Client: A tyrosine on a helix sits amid the site my nanobody addresses on proteasome assembly chaperone 3, from Candidatus Bathyarchaeota.

The target is: MAFPKTTSKFIRENGKTFTVYLVEFENAIFSFFFEGESRKIGTMAVATPRTSTSPSSSSLMLGYKNANITRLLSEYLASKFQKIAVSSVFIYLEDDIHTNQILLKLAKSIEIPLT

The starting nanobody is: QWQLVESGGGLVQAGGSLRLSCTASGFPVSGVLIGWYRQTAGNEREWVALIIGSGITLYADSVKGRFTISRDNAKNTVYLQMNSLKPEDTAVYYCTADDLRSSSILPDYWGQGTPVTVSS

Here is the predicted structure of the unmutated complex.
């Protein structure tokens, strides 16, 4: 039995490491964004990809901290992979623009197809 | 071919308002990550505002509460409403779009820019 493909990327900024870990299933992807060394689940959202007839949409599943960036990352990744996307964001600061830029850079750095 | 054309820049006094427009051709604005960057003299281009998918928006802290990004899907146009302008907002403003399938870290498409000058 083959396991789903996985990938991880990181960005080091101001002495702190930000990491994304992604698992790709045949019909969905799961991504986990971490700050530092902790590996905890944070705020979670689920998104559907955009299609030729409808825009992407998302819903918050769990938590409220950093909800907007969590939904944005879920919608971005859903459209990038053209699959249902679930994202978890565990970040200490709330609504910090620099951190949000790093998280988006992490999501964009994931290459398709996974290796 | 994807194109972005900005308009609405100009000279305005501090405390004033401007609305920038960005009309896209070759793709629907509702299908991309689209927004605004700006470049002040002598500095790198910086992120100002983004809108994606269901209308989720993000703003730089320096503009939050003063600037509003919106889009009109029927006109295939994105707007940046800039209120309570400060001299620090003086910059060239670029409309940007990102192909969601791209692996590029920077936006894939850039307009030519529209200059905004805020006088004190």
């Amino acid at each position: 039995m083959a396991f789903p493909k996985t990938t991880s990327k990181f960005i080091r900024e101001n002495g702190k490491t930000f990491t994304v870990y992604l698992v790709e299933f045949e019909n969905a992807i799961f991504s986990f964004f971490f700050e530092g060394e902790s590996r905890k689940i944070g705020t979670m959202a689920v998104a559907t990809p955009r299609t030729s007839t409808s825009p992407s949409s998302s819903s918050l599943m769990l938590g409220y901290k950093n909800a907007n960036i969590t939904r944005l990352l879920s919608e971005y990744l859903a459209s990038k992979f053209q699959k249902i996307a679930v994202s978890s964001v565990f970040i200490y600061l709330e609504d910090d623009i620099h951190t949000n830029q790093i998280l988006l850079k992490l999501a964009k750095s994931i290459e398709i197809p996974l290796t | 071919q994807w194109q972005l054309v900005e308009s609405g820049g100009g000279l305005v006094q501090a405390g004033g308002s401007l609305r920038l427009s960005c009309t896209a051709s070759g793709f629907p604005v509702s299908g991309v990550l689209i927004g605004w960057y700006r470049q002040t003299a002598g500095n790198e281009r910086e992120w100002v505002a983004l809108i994606i998918g269901s209308g989720i928006t993000l703003y730089a802290d320096s503009v939050k509460g003063r600037f509003t990004i919106s889009r009109d899907n029927a006109k295939n146009t994105v707007y940046l409403q800039m209120n309570s302008l400060k001299p620090e907002d003086t910059a060239v403003y670029y409309c940007t779009a990102d192909d969601l399938r791209s692996s590029s870290i920077l936006p894939d498409y850039w307009g030519q820019g529209t200059p905004v000058t805020v006088s004190s």

How do the two meet?

Consultant: Every structure and binding outcome here comes from computational prediction, with nothing measured experimentally. Numbering runs sequentially along each chain, without an antibody scheme. That tyrosine is the target's Y76, which lies against the binder's L33, I52 and L100. The target also offers hydrophobic L72 and I97, basic R50 and K108, and acidic E75.

Client: The binder's L100, in CDR3, rests on target Y76 and S79. What does L100F do?

Consultant: It is predicted to strengthen binding greatly, and this candidate becomes the working design. F100 keeps both contacts and adds target R50 and K80. The broader ring probably covers more of the tyrosine and the hydrocarbon stems of those basic side chains.

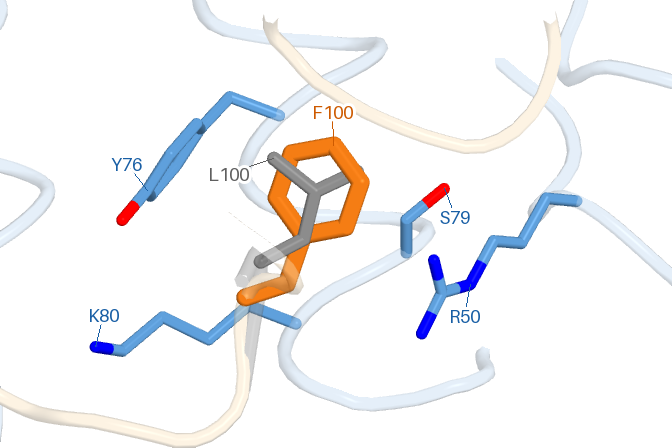
L100F beside target R50, Y76, S79 and K80, with the old side chain gray, the new one orange and target residues blue. Throughout, dashed lines are the polar contacts of just the one model drawn; the discussion ignores those that don't recur across predictions.

Client: Further along CDR3, S103 lies against target E111. How does S103Q compare?

Consultant: The swap is predicted to be deleterious, so serine stays. Glutamine still meets E111, and the contacts don't explain the decline.

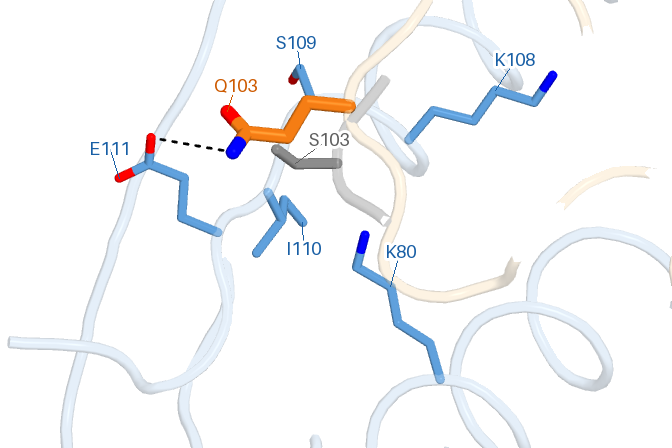
S103Q with target K108, S109 and E111.

Client: G53 in CDR2 only grazes target P55, S56 and E75. What about G53Y?

Consultant: Binding is predicted to weaken. Tyrosine hydrogen-bonds to target R50 and contacts S56, E75 and S79, but binder S54 loses its backbone hydrogen bond with S56. Binder L33 and I52 also lose their respective contacts with Y76 and E75. Making room for the ring seems to displace its neighbors.

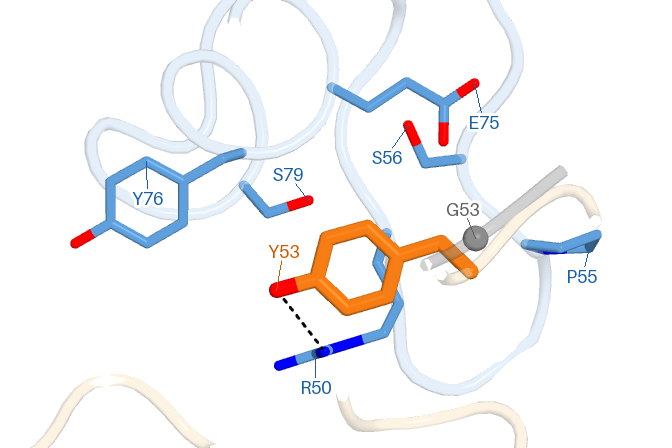
G53Y among target R50, S56, E75 and S79.

Client: And S104I, where the CDR3 serine just brushes target K108?

Consultant: That is predicted to be neutral and isn't carried forward. Isoleucine is equally peripheral, so its extra hydrophobic surface probably has nothing to cover.

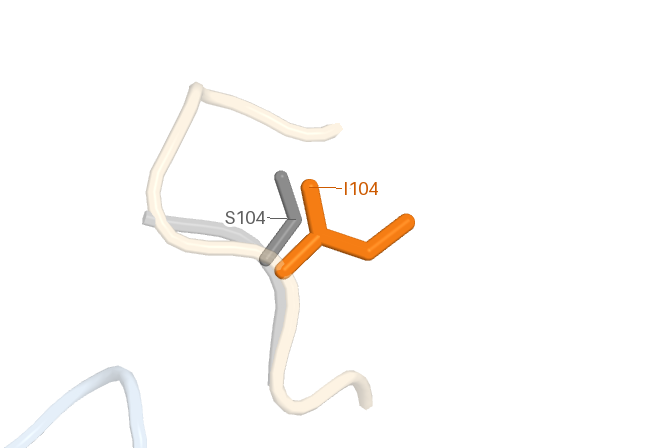
S104I, with no target residue near enough to draw.

Client: Back at binder G53, with its faint contact with target P55, S56 and E75, what does G53K give?

Consultant: It is predicted to be strongly deleterious, and no reliable bound arrangement emerges. As with tyrosine, the likely trouble is a large side chain where the loop needs glycine's compactness or flexibility.

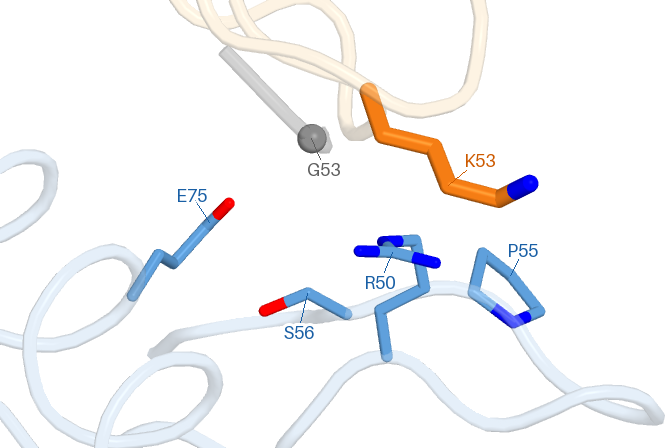
G53K near target R50, P55, S56 and E75.

Client: The backbone of CDR3's S102 hydrogen-bonds to target K80. How does S102D fare?

Consultant: This candidate is predicted to bind more weakly. The hydrogen bond disappears and aspartate scarcely reaches target K108, although binder L58 gains contact with target N100. Nearby lysines apparently don't guarantee an acid a salt bridge.

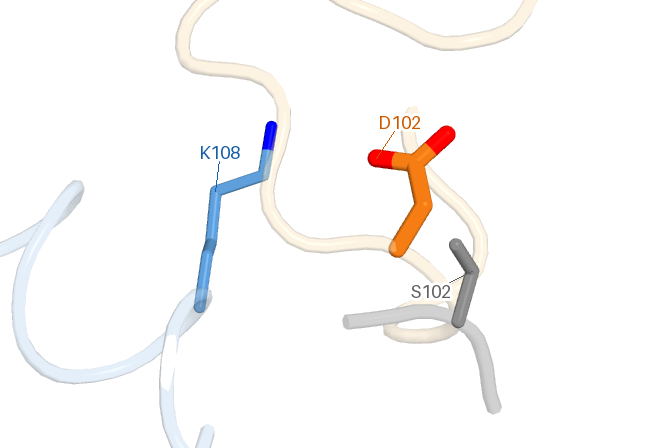
S102D with target K108.

Client: Binder F100 sits against target R50, Y76, S79 and K80. What happens with F100W?

Consultant: Tryptophan is predicted to weaken binding, so phenylalanine remains. It meets the same residues, while binder I52 loses contact with target E75. Phenylalanine may fill a space that leucine underfills and tryptophan crowds.

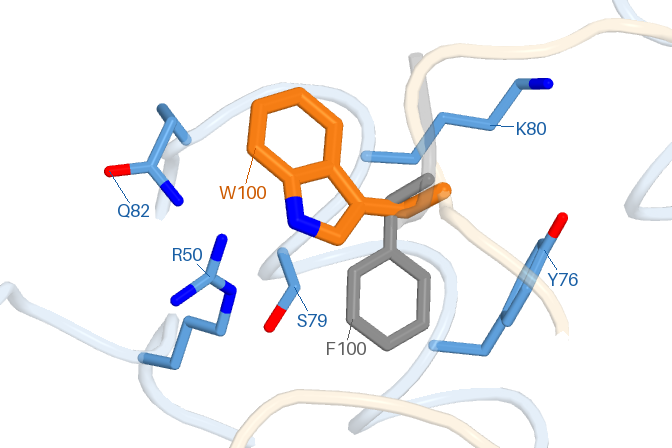
F100W against target R50, Y76, S79 and K80.

Client: L58 in CDR2 leans on target L72. What about L58M?

Consultant: The swap is predicted to be highly beneficial and joins L100F in the working design. Methionine keeps L72 and reaches target I97, probably because its longer, flexible chain can span both. Elsewhere, binder I56 gains target E75 and binder S103 gains S109, while I52 lets go of L72 and E75. Binder D61 also no longer sits close to target D96, which may ease repulsion.

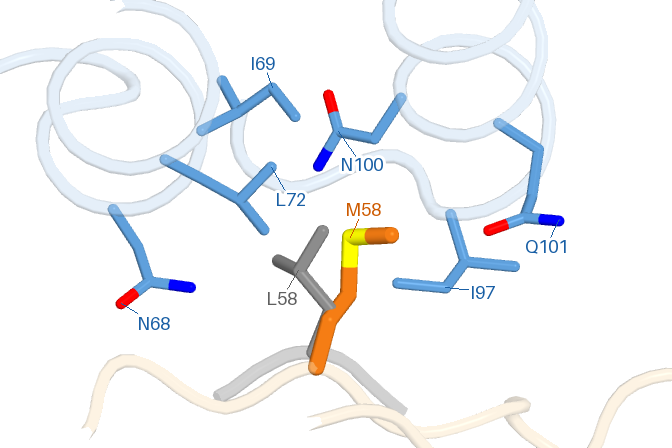
L58M among target I69, L72, I97 and N100.

Client: G31 in CDR1 hydrogen-bonds through its backbone to target R50. Does G31A matter?

Consultant: Predicted binding is essentially unchanged, and glycine stays. Alanine makes the same bond, which needs no particular side chain.

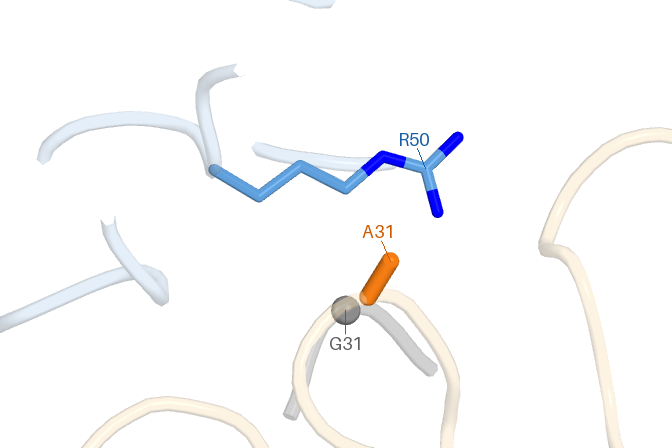
G31A beside target R50.

Client: I52 in CDR2 contacts target Y76. What is the prediction for I52K?

Consultant: Binding is predicted to weaken sharply, and the nanobody has no dependable placement. Lysine would probably bury a charge against the hydrophobic surface around Y76, at a cost that nearby E75 cannot repay.

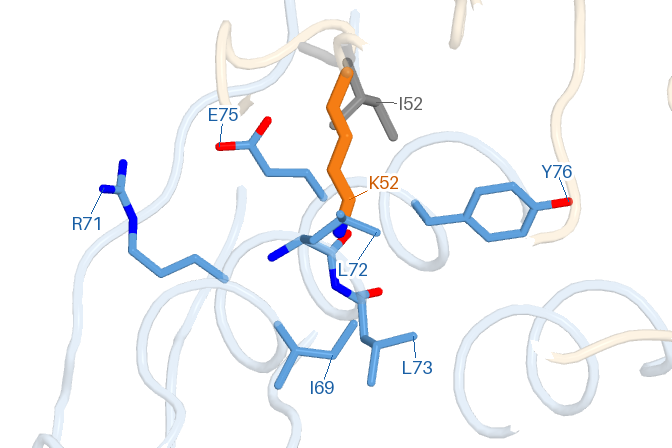
I52K overlaid on the earlier design's pose, with target L72, E75 and Y76.

Client: Binder S103 now touches target S109 and E111. How about S103T?

Consultant: It is predicted to be neutral, leaving the working design as it is. Threonine, another small hydroxyl residue, preserves both contacts, though binder L33 slips off target L104.

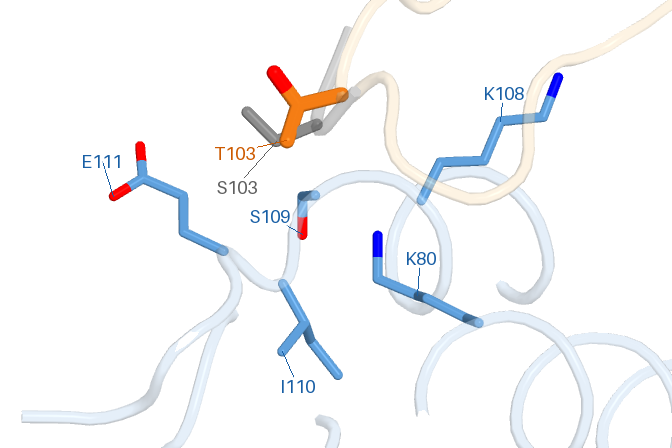
S103T alongside target S109, I110 and E111.

Client: Binder I52 rests on target Y76, while CDR3's I105 lies against target K105 and makes a backbone hydrogen bond to K108. What does I52K/I105Q do?

Consultant: Together they are predicted to be severely deleterious, with no trustworthy complex to inspect. I52K does that alone, so this says little about glutamine.

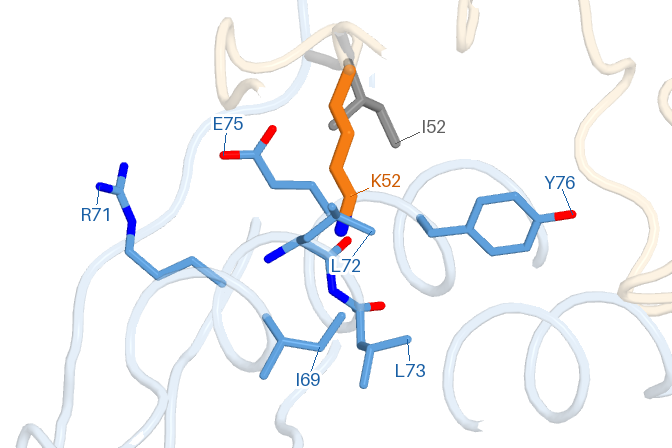
I52K from I52K/I105Q, overlaid on the earlier design's pose near target L72, E75 and Y76.

Client: Binder M58 spans target L72 and I97. And M58V?

Consultant: Valine is predicted to weaken binding, so methionine is retained. V58 contacts target N68, I69 and L72 but misses I97. Binder L50 and I52 settle onto L72, while binder D61 loses I97 and I56 loses E75. Since leucine also misses I97, reach looks like methionine's advantage.

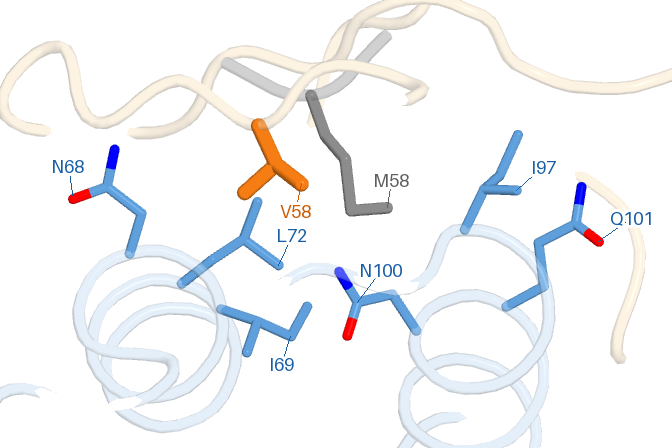
M58V among target N68, I69, L72 and I97.

Client: What about S103D/I105Y? The binder's serine meets target S109 and E111, and its isoleucine meets K105 and K108.

Consultant: A large loss of binding is predicted, and the bound arrangement is uncertain. Aspartate might repel E111, or tyrosine might crowd the helix, but neither swap is isolated.

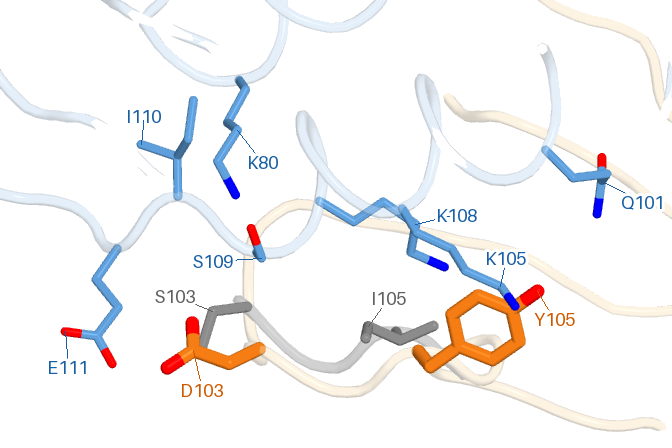
S103D/I105Y overlaid on the earlier design's pose, with target K105, K108, S109 and E111.

Client: In the current working design, S102 only skims target K80 and K108. What does S102W bring?

Consultant: It is predicted to be deleterious. Tryptophan remains just as marginal to both lysines, so the contacts offer no clear cause.

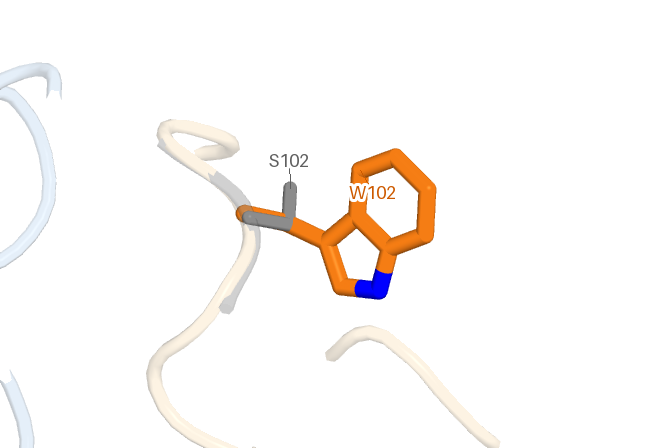
S102W, with no target residue within drawing range.

Client: CDR2's L50 lightly touches target L72 and L104, and binder I105 still engages K105 and K108. How does L50Q/I105D rank?

Consultant: Lower: the pair is predicted to weaken binding. Q50 hardly reaches target L104 and K108, and D105 gives up the packing and backbone hydrogen bond. Among other shifts, binder M58 trades target I97 for N100. Lost hydrophobic surface may be responsible, though the swaps' shares can't be separated.

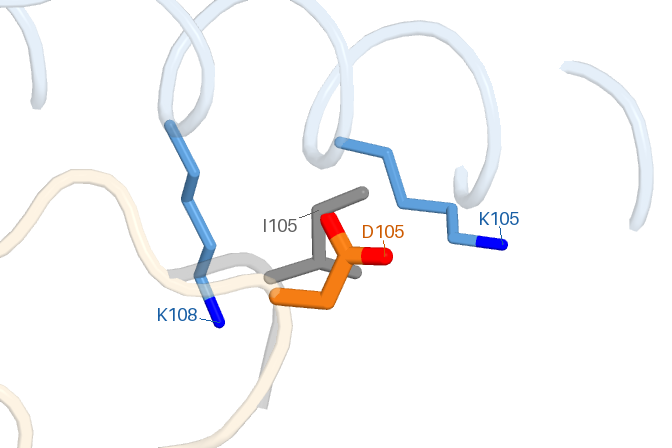
I105D from L50Q/I105D, beside target K105 and K108.

Client: In CDR3, R101 has no consistent target contact and S104 grazes target K108. What about R101K/S104R?

Consultant: This pair is predicted to be beneficial, and both swaps enter the working design. K101 merely brushes target I112, as R104 does K108, but binder S102 regains its backbone hydrogen bond to target K80. The effect may come through loop shape, and neither swap can be credited alone.

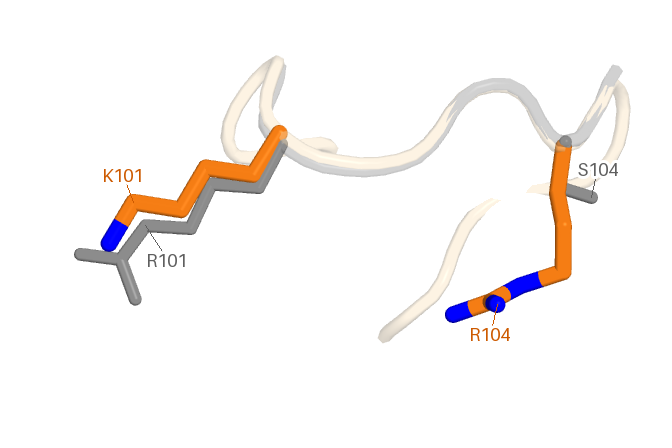
R101K/S104R, with no target residue close enough to show.

Client: On this background, binder G53 still sits lightly by target P55, S56 and E75. What does G53Y do here?

Consultant: It is predicted to weaken binding drastically, this time without a credible docked arrangement. Glycine stays, and again the loop appears intolerant of bulk.

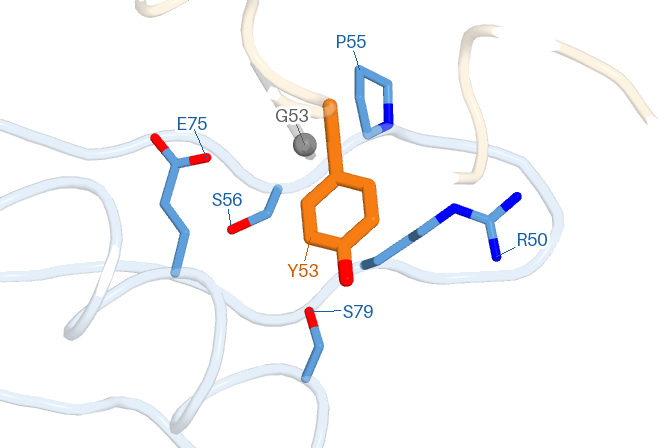
G53Y near target R50, P55, S56, E75 and S79.

Client: Which candidate ranks highest overall?

Consultant: L58M/L100F/R101K/S104R, which has a confidently modelled interface and is predicted to bind far better than the start.

Its sequence is: QWQLVESGGGLVQAGGSLRLSCTASGFPVSGVLIGWYRQTAGNEREWVALIIGSGITMYADSVKGRFTISRDNAKNTVYLQMNSLKPEDTAVYYCTADDFKSSRILPDYWGQGTPVTVSS

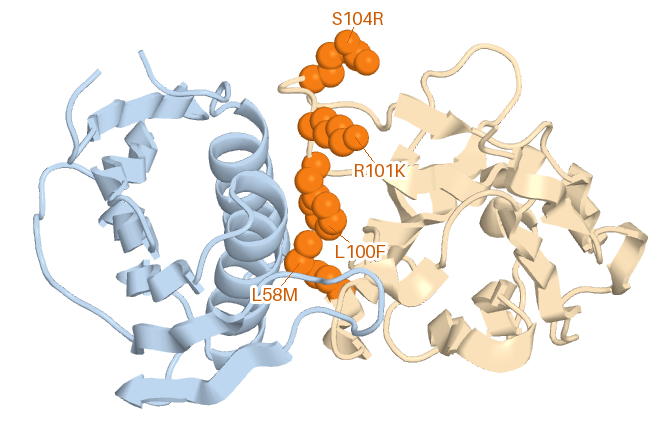
The whole final complex, with the target pale blue, the binder pale orange and the side chains of L58M/L100F/R101K/S104R as orange spheres.

Client: So what does this target want from a binder?

Consultant: The predictions favor hydrophobic side chains of well-matched size: phenylalanine at binder position 100 against target R50, Y76, S79 and K80, and methionine at 58 bridging L72 and I97. Binder L33 and I52 cover Y76, I56 lies along the same helix, and framework W47 meets I97 and Q101.

Polar contacts surround this packing. Binder S54 hydrogen-bonds to target S56 and E75, D98 forms a salt bridge with K108, and the backbones of binder G31, S102 and I105 bond to R50, K80 and K108 respectively. In the binder's loops, the predictions prefer glycine at 53, serine at 102, serine or threonine at 103, and K101 together with R104. Keeping I105 looks prudent, although its replacements appear only in pairs.

They disfavor bulk at 53, lysine at 52, valine at 58, tryptophan at 100, aspartate or tryptophan at 102, and glutamine at 103. Even a side chain that adds contacts can lower predicted binding when its neighbors lose theirs.